The binder covered a long, mostly helical surface of a DUF3077 domain-containing protein from Gammaproteobacteria. That surface combines leucine, methionine, alanine and tyrosine side chains with small polar residues, and has an acidic patch and a few loop residues toward one end.

Target sequence: MSNERPVTTIGIGSFGESGEINNEQPLFRVVPGHALDYVLEHSTTLMTCAYTLSDIALTQDLKNAPTLLAAAHYLTGMAKALSQDVSHAVTNNPSI

The starting design was a helical minibinder of 64 residues: SLEAWKNLKSPKEVEEAARKLGRTPEKVRKRAAAFKRLRRYYRAGKSKKELQAVIKELSELFGV

The predicted pose of the binder on its target:
């Protein structure tokens, strides 16, 4: 029978530092309460998109390569933040 | 900063920037595969230790 307590994000994962000396708040944070199955599907998609942008930047479109790599950077940052949040969510969940 | 990207003028400079920032297609593909495997393990009801092993792989791929 289905699990009644799915593992969810806890809201710790973040990315997008401002670079200001006196401001260390991230620009983006994971919203708590999202089921891990959904989160991991999105994380896979984020990296698949980043792969395509990086591949195009390296092999097909030099003129737009800086923009493509910048986009891949943000997508990678999102996936990294989700991975960090998932790590804590899994580790801290007593049901698994 | 992202400003450093705006003056890349050659394929070689683009490749070097991607490598230094960990965004080569090879590394990005490995991250995608690991996320996909983690989801498959989670859906299959793998143990916490099995999930944590894939999470550790992701941590290493992100350099943390």
């Amino acid at each position: 029978m289905s699990n009644e307590r799915p593992v969810t994000t806890i809201g710790i994962g973040s990315f997008g530092e401002s670079g200001e000396i006196n401001n260390e708040q991230p620009l983006f944070r994971v919203v708590p309460g999202h089921a891990l199955d959904y989160v991991l599907e999105h994380s896979t998609t984020l990296m698949t998109c980043a792969y395509t942008l990086s591949d195009i930047a390296l092999t097909q479109d030099l003129k737009n390569a800086p923009t493509l790599l910048a986009a891949a950077h943000y997508l990678t940052g999102m996936a990294k933040a989700l991975s960090q949040d998932v790590s804590h969510a899994v580790t801290n969940n007593p049901s698994i | 900063s992202l400003e450093a990207w705006k003056n890349l003028k050659s394929p070689k400079e683009v490749e070097e920037a991607a490598r230094k920032l960990g965004r080569t297609p090879e590394k990005v593909r490995k991250r995608a595969a690991a996320f996909k495997r983690l989801r498959r393990y989670y859906r299959a009801g793998k143990s916490k230790k099995e999930l944590q092993a894939v999470i550790k792989e992701l941590s290493e791929l992100f350099g943390v």

All structures and binding effects here were computed, and none was tested experimentally. Each mutation was made in the binder and compared with the current lead, the best design up to that point.

## Mutant 1: Arg39His

Arg39His ranked about the same as the starting design, which remained the lead. The arginine had formed salt bridges with target Asp37 and Glu41. Histidine gave these up, but hydrogen-bonded to Asp37 and still lay against target Leu40 and Glu41. The salt bridges therefore seemed replaceable by other polar contacts.

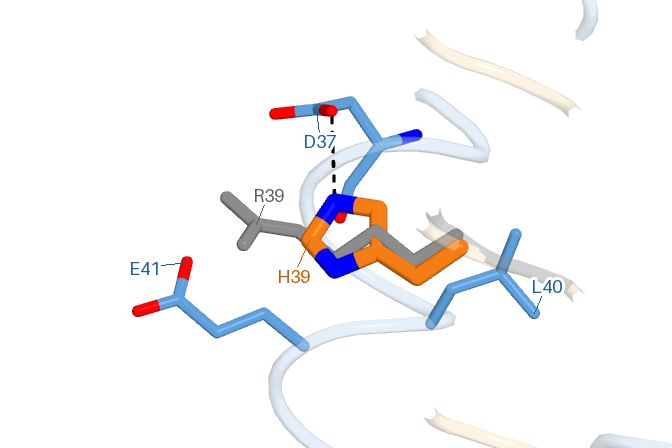
Arg39His beside target Asp37, Leu40 and Glu41, with the old side chain in gray, the new one in orange and target residues in blue. Throughout, dashed lines are the polar contacts of just the one model drawn; the description keeps to bonds found in a majority of the models.

## Mutant 2: Phe35Ile

Computed binding went down with Phe35Ile. The phenylalanine ring had reached across target Ser43, Thr44, Met47, Ala79 and Ser83, whereas isoleucine met only Leu40 and Ser43. A backbone hydrogen bond between binder Lys36 and target Thr44 also disappeared. Isoleucine is shorter and branches close to the backbone, which probably kept it from filling the same space.

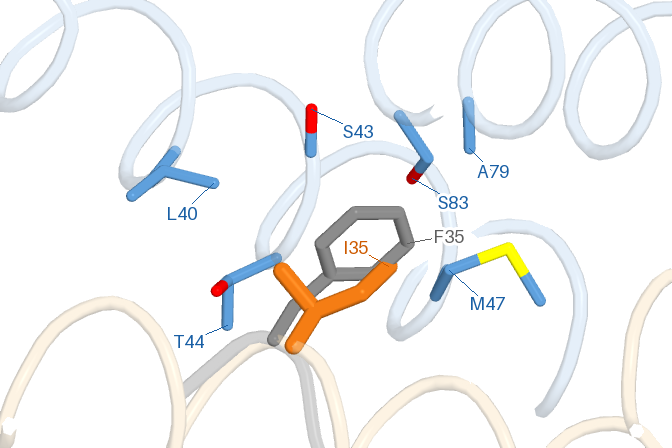
Phe35Ile among target Leu40, Ser43, Thr44, Met47, Ala79 and Ser83.

## Mutant 3: Phe35Arg

Phe35Arg ranked far worse. The mutant could not be placed reliably on the target, so its contacts were unknown. A likely cause was the cost of burying a charge where the ring had been, with no acidic partner among the residues it had touched.

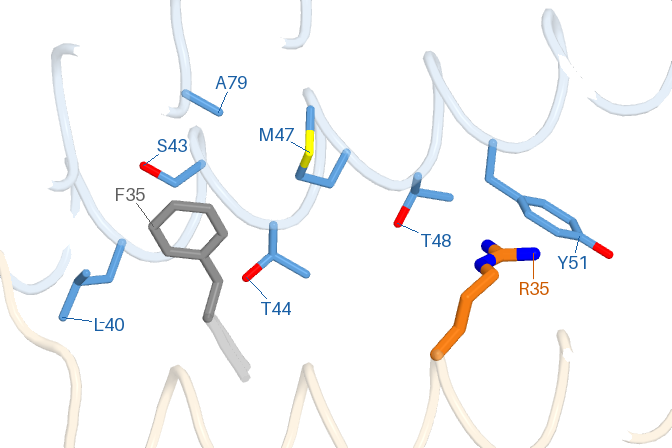
Phe35Arg laid onto the earlier design's pose, near target Ser43, Thr44, Met47 and Ala79.

## Mutant 4: Leu8Ile

Predicted affinity was essentially unchanged by Leu8Ile. Either side chain at this binder loop position only grazed target Pro66, so there was presumably little to gain or lose. Elsewhere, binder Arg23 and Pro25 lost their contacts with target Ser54 at no evident cost.

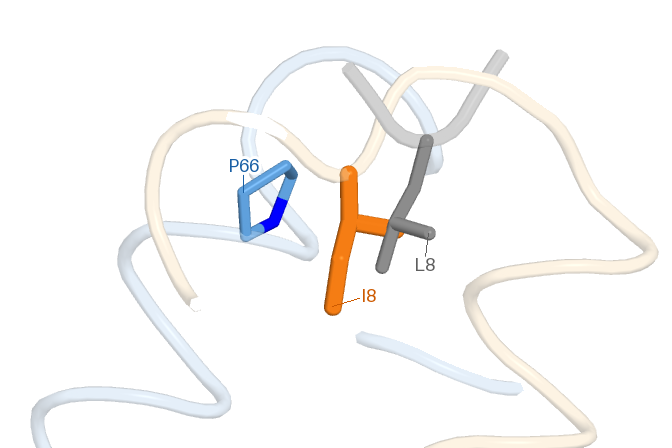
Leu8Ile next to target Pro66.

## Mutant 5: Ala32Thr

The predicted effect of Ala32Thr was neutral. Alanine had rested on target Met47, while threonine made only glancing contact with Thr44, Met47 and Thr48. Its added hydroxyl and methyl groups apparently found nothing useful to do, and the lead kept alanine.

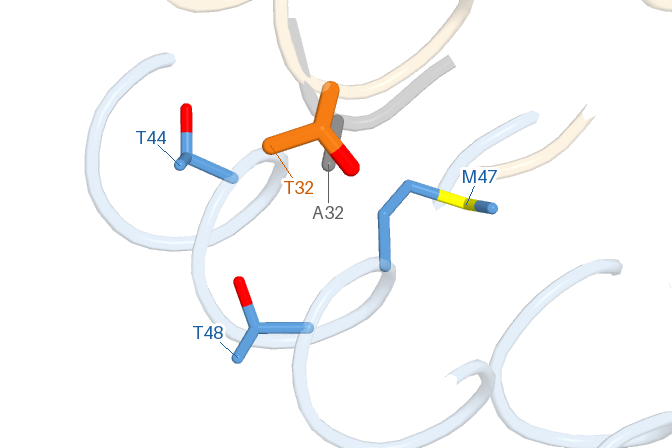
Ala32Thr facing target Thr44, Met47 and Thr48.

## Mutant 6: Tyr42Phe

With Tyr42Phe, the modelled interaction got much weaker. Tyrosine had sat against target Val7, Leu36 and Asp37 and hydrogen-bonded to the Val7 backbone. The mutant gave no dependable structure of the complex. Since phenylalanine lacks only the hydroxyl, that bond to a target loop may have been an important anchor.

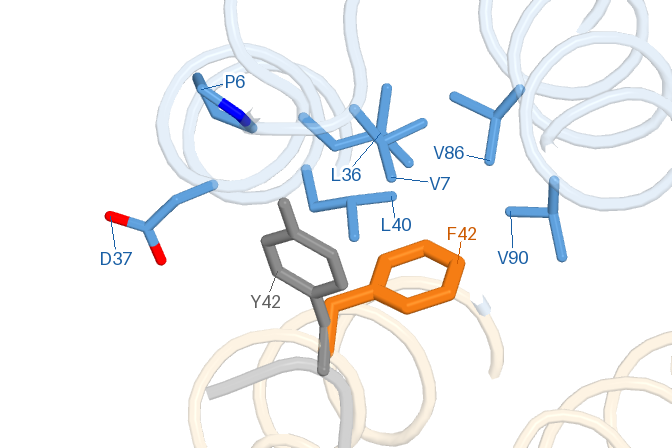
Tyr42Phe superimposed on the earlier design's pose, with target residues including Val7, Leu36, Asp37 and Leu40.

## Mutant 7: Phe35Gln

Computed binding fell sharply with Phe35Gln, and the binder's position on the target became uncertain. Glutamine is uncharged, so charge alone could not account for both this result and that of arginine. More plausibly, the patch around target Met47 and Ala79 needed a nonpolar partner.

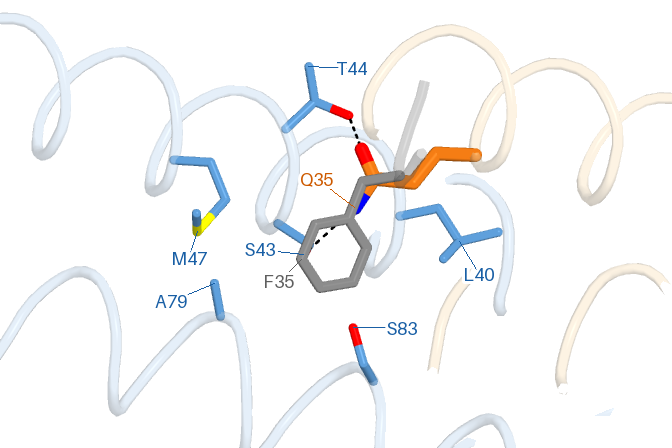
Phe35Gln with target Leu40, Ser43, Thr44, Met47, Ala79 and Ser83.

## Mutant 8: Arg43Tyr

Arg43Tyr had a strongly negative predicted effect. The arginine had lain against target Asp37 and formed a salt bridge with it, which a neutral tyrosine cannot do. No trustworthy arrangement emerged for the mutant, so the lost charge and the bulk of the ring both remained possible causes.

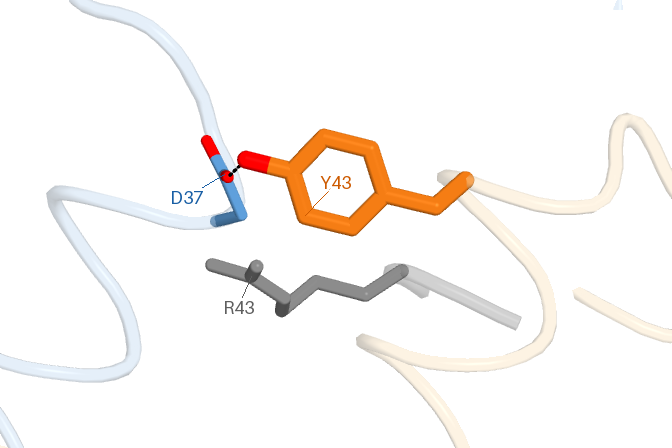
Arg43Tyr beside target Asp37.

## Mutant 9: Phe62Met

Phe62Met ranked level with the current lead, still the starting design. Methionine kept the ring's contacts with target Ala79 and Lys80 but not those with Thr76 and Ser83. Nearby changes may have compensated: binder Leu58 reached target Ser83, binder Gly63 made a backbone hydrogen bond to target Lys80, and binder Val64 met target Gln84.

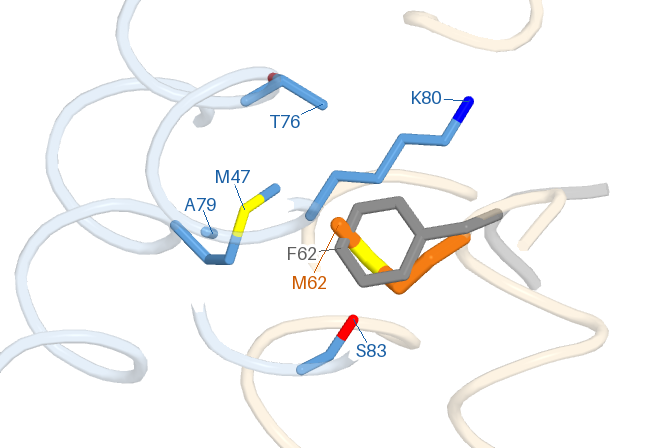
Phe62Met among target Met47, Thr76, Ala79, Lys80 and Ser83.

## Mutant 10: Val28Ser

Predicted affinity was much higher with Val28Ser, and this mutant became the current lead. Valine had pressed against target Met47, Ala50 and Tyr51. Serine kept only Ala50 and Tyr51, and the backbone hydrogen bond between binder Arg23 and target Ser54 was lost.

These contacts did not explain the gain. A smaller, more polar side chain may have eased crowding between the helices, but that is conjecture. Ser28 was carried forward.

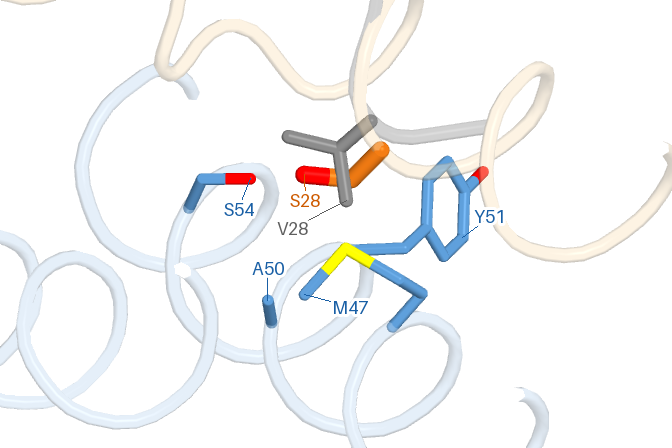
Val28Ser facing target Met47, Ala50, Tyr51 and Ser54.

## Mutant 11: Phe62Leu

Phe62Leu left computed binding about where it was. In the new lead, the ring touched target Met47, Thr76, Ala79, Lys80 and Ser83. Leucine retained only Lys80, while binder Ala18 gained a contact with target Leu69. Together with the methionine result, this suggested that the ring contributed less than its broad footprint implied.

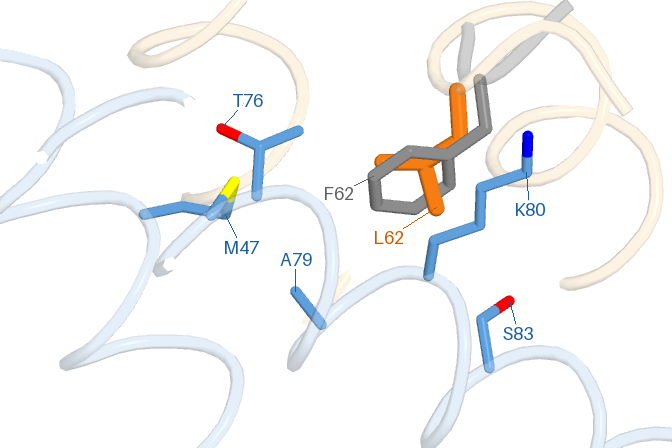
Phe62Leu with target Met47, Thr76, Ala79, Lys80 and Ser83.

## Mutant 12: Val64Glu

Val64Glu made no appreciable difference to the ranking. The binder's C-terminal valine had only brushed target Lys80 and Gln84, and glutamate barely reached Lys80, forming no salt bridge. Chain ends tend to be mobile and well hydrated, which may be why a nearby opposite charge did not help.

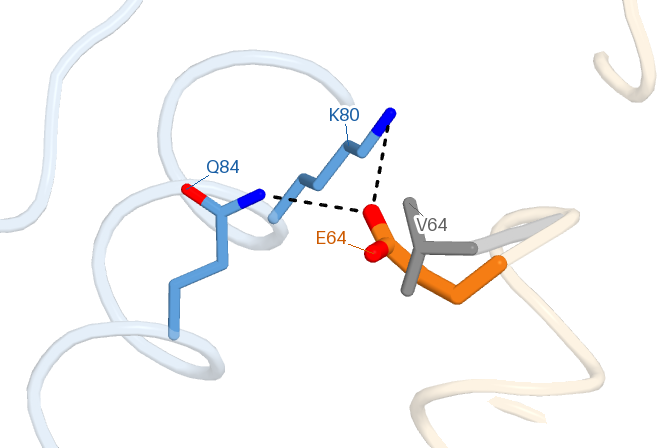
Val64Glu near target Lys80 and Gln84.

## Mutant 13: Phe35Trp

The modelled interaction got weaker with Phe35Trp. Tryptophan kept target Ser43, Thr44 and Ser83 and added Leu40 and Leu82, but lost Met47 and Ala79. The larger ring seemed to fit differently, with its new contacts failing to make up for the old ones.

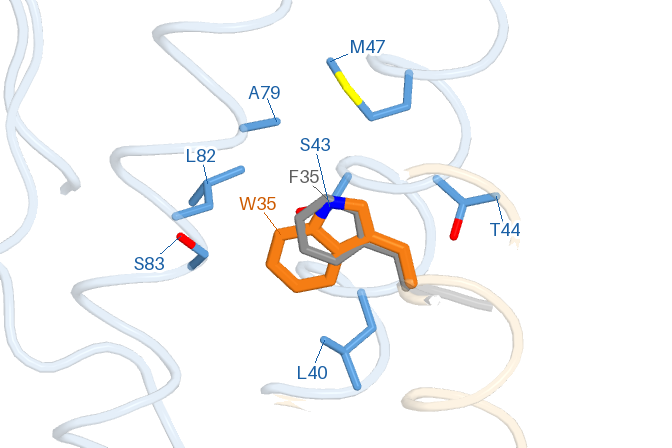
Phe35Trp among target Leu40, Ser43, Thr44, Met47, Ala79, Leu82 and Ser83.

## Mutant 14: Arg23Tyr

Predicted affinity held steady with Arg23Tyr. Like the arginine in this binder loop, tyrosine hydrogen-bonded to target His73 and lay against His73 and Thr76. The backbone hydrogen bond to target Ser54 also returned. A positive charge appeared unnecessary here, but the mutation was not kept.

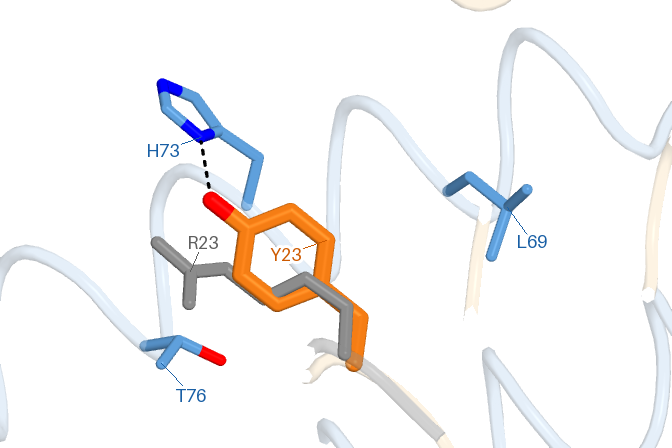
Arg23Tyr beside target Leu69, His73 and Thr76.

## Mutant 15: Phe35Val

Phe35Val ranked worse than the current lead. Valine touched target Leu40, Ser43 and Thr44 but fell short of Met47, Ala79 and Ser83. As with isoleucine, binder Lys36 lost its backbone hydrogen bond to target Thr44, supporting the idea that short, beta-branched side chains fitted this site poorly.

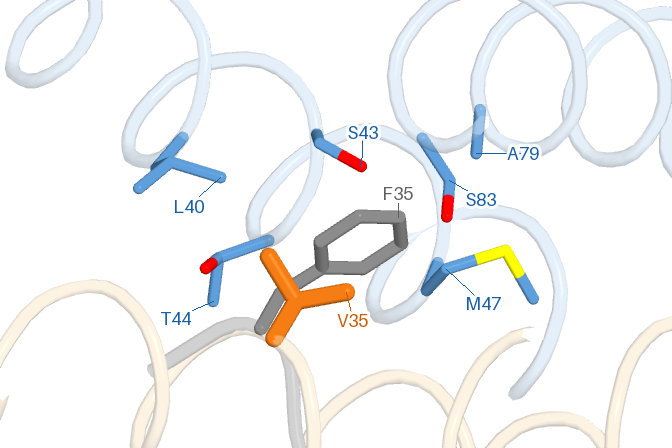
Phe35Val with target Leu40, Ser43, Thr44, Met47, Ala79 and Ser83.

## Mutant 16: Phe35Leu

Computed binding was about the same with Phe35Leu, and the lead kept phenylalanine. Leucine lost target Ala79 and Ser83 but held on to Ser43, Thr44 and Met47. Isoleucine, valine and tryptophan had all lost Met47 and all ranked worse. Nonpolar contact with that methionine thus seemed to matter more than aromaticity.

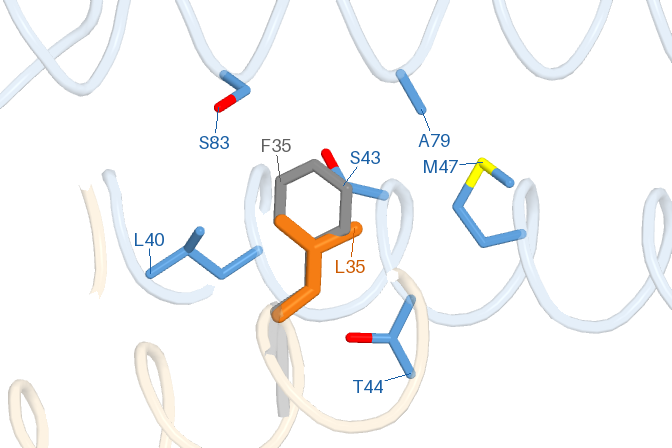
Phe35Leu among target Leu40, Ser43, Thr44, Met47, Ala79 and Ser83.

## Mutant 17: Arg23Leu

The predicted effect of Arg23Leu was positive, and it joined Val28Ser in the current lead. Leucine gave up the hydrogen bond to target His73 but stayed against His73 and Thr76, and its backbone bonded to target Ser54. Elsewhere, binder Ala18 gained target Leu69, while binder Leu2 lost target Ala70.

Tyrosine had restored the Ser54 bond without any benefit, so that bond was unlikely to be the whole explanation. A compact, nonpolar side chain may have covered this patch with less cost in shedding water than either arginine or tyrosine.

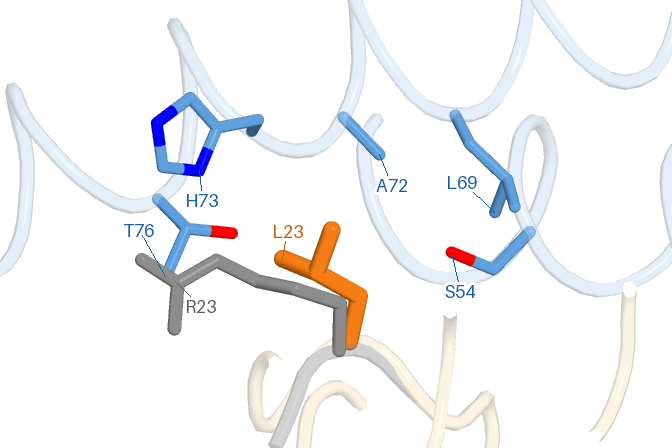
Arg23Leu near target Ser54, Leu69, Ala72, His73 and Thr76.

## Mutant 18: Leu38Trp

Leu38Trp left the modelled interaction about as strong as before. Leucine had touched only target Leu40, and tryptophan extended to Leu36, Val86 and Ser87 as well. However, binder Tyr42 and Arg43 lost packing against target Asp37, as did binder Phe62 against target Ser83. The gains and losses may have cancelled out.

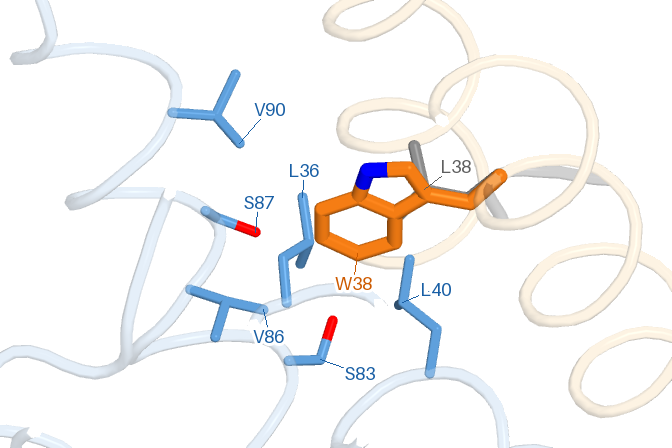
Leu38Trp among target Leu36, Leu40, Ser83, Val86, Ser87 and Val90.

## Mutant 19: Leu51Val

Leu51Val ranked on a par with the current lead and was not adopted. Both side chains rested on target Val90, so the smaller one was apparently enough to maintain this hydrophobic contact.

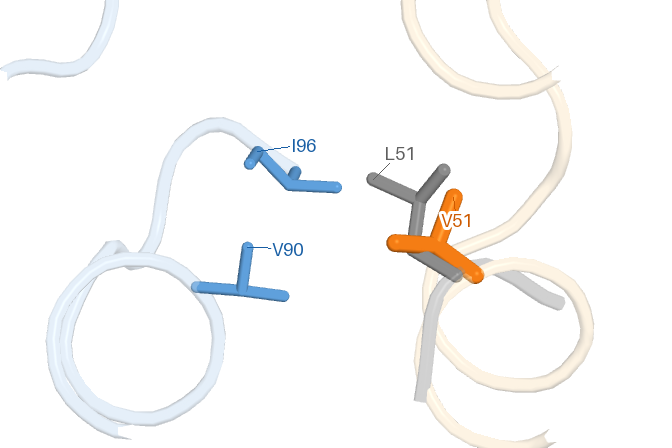
Leu51Val beside target Val90 and Ile96.

## The resulting design and the target's preferences

The best design overall was Val28Ser + Arg23Leu, which ranked far better than the start and had a confidently predicted interface.

Its sequence: SLEAWKNLKSPKEVEEAARKLGLTPEKSRKRAAAFKRLRRYYRAGKSKKELQAVIKELSELFGV

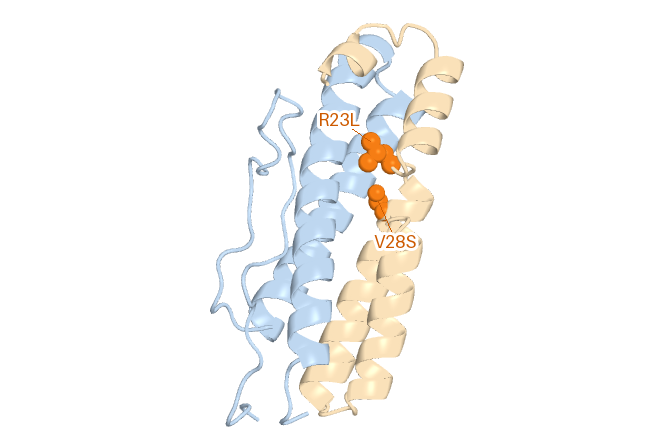
The whole final complex, with the target in pale blue, the binder in pale orange and the side chains of Val28Ser + Arg23Leu as orange spheres.

The predictions favored an interface built around the binder's third helix. Binder position 35 needed a nonpolar side chain that could reach target Met47, either phenylalanine or leucine. Beta-branched residues and tryptophan ranked worse there, and arginine and glutamine far worse. Binder Tyr42, with its hydroxyl on the target Val7 backbone, and binder Arg43, paired with target Asp37, also appeared essential, though each was tested with only one replacement.

The gains came from serine in place of valine at binder position 28, facing target Ala50 and Tyr51, and from leucine at binder position 23, against target His73 and Thr76. Binder positions 8, 32, 38, 39, 51, 62 and 64 tolerated the mutations tried without improving. For this target, the predictions favored keeping the polar anchors at 42 and 43, a small polar residue at 28 and well-fitting nonpolar ones at 23 and 35, while avoiding bulk added merely to touch more of the surface.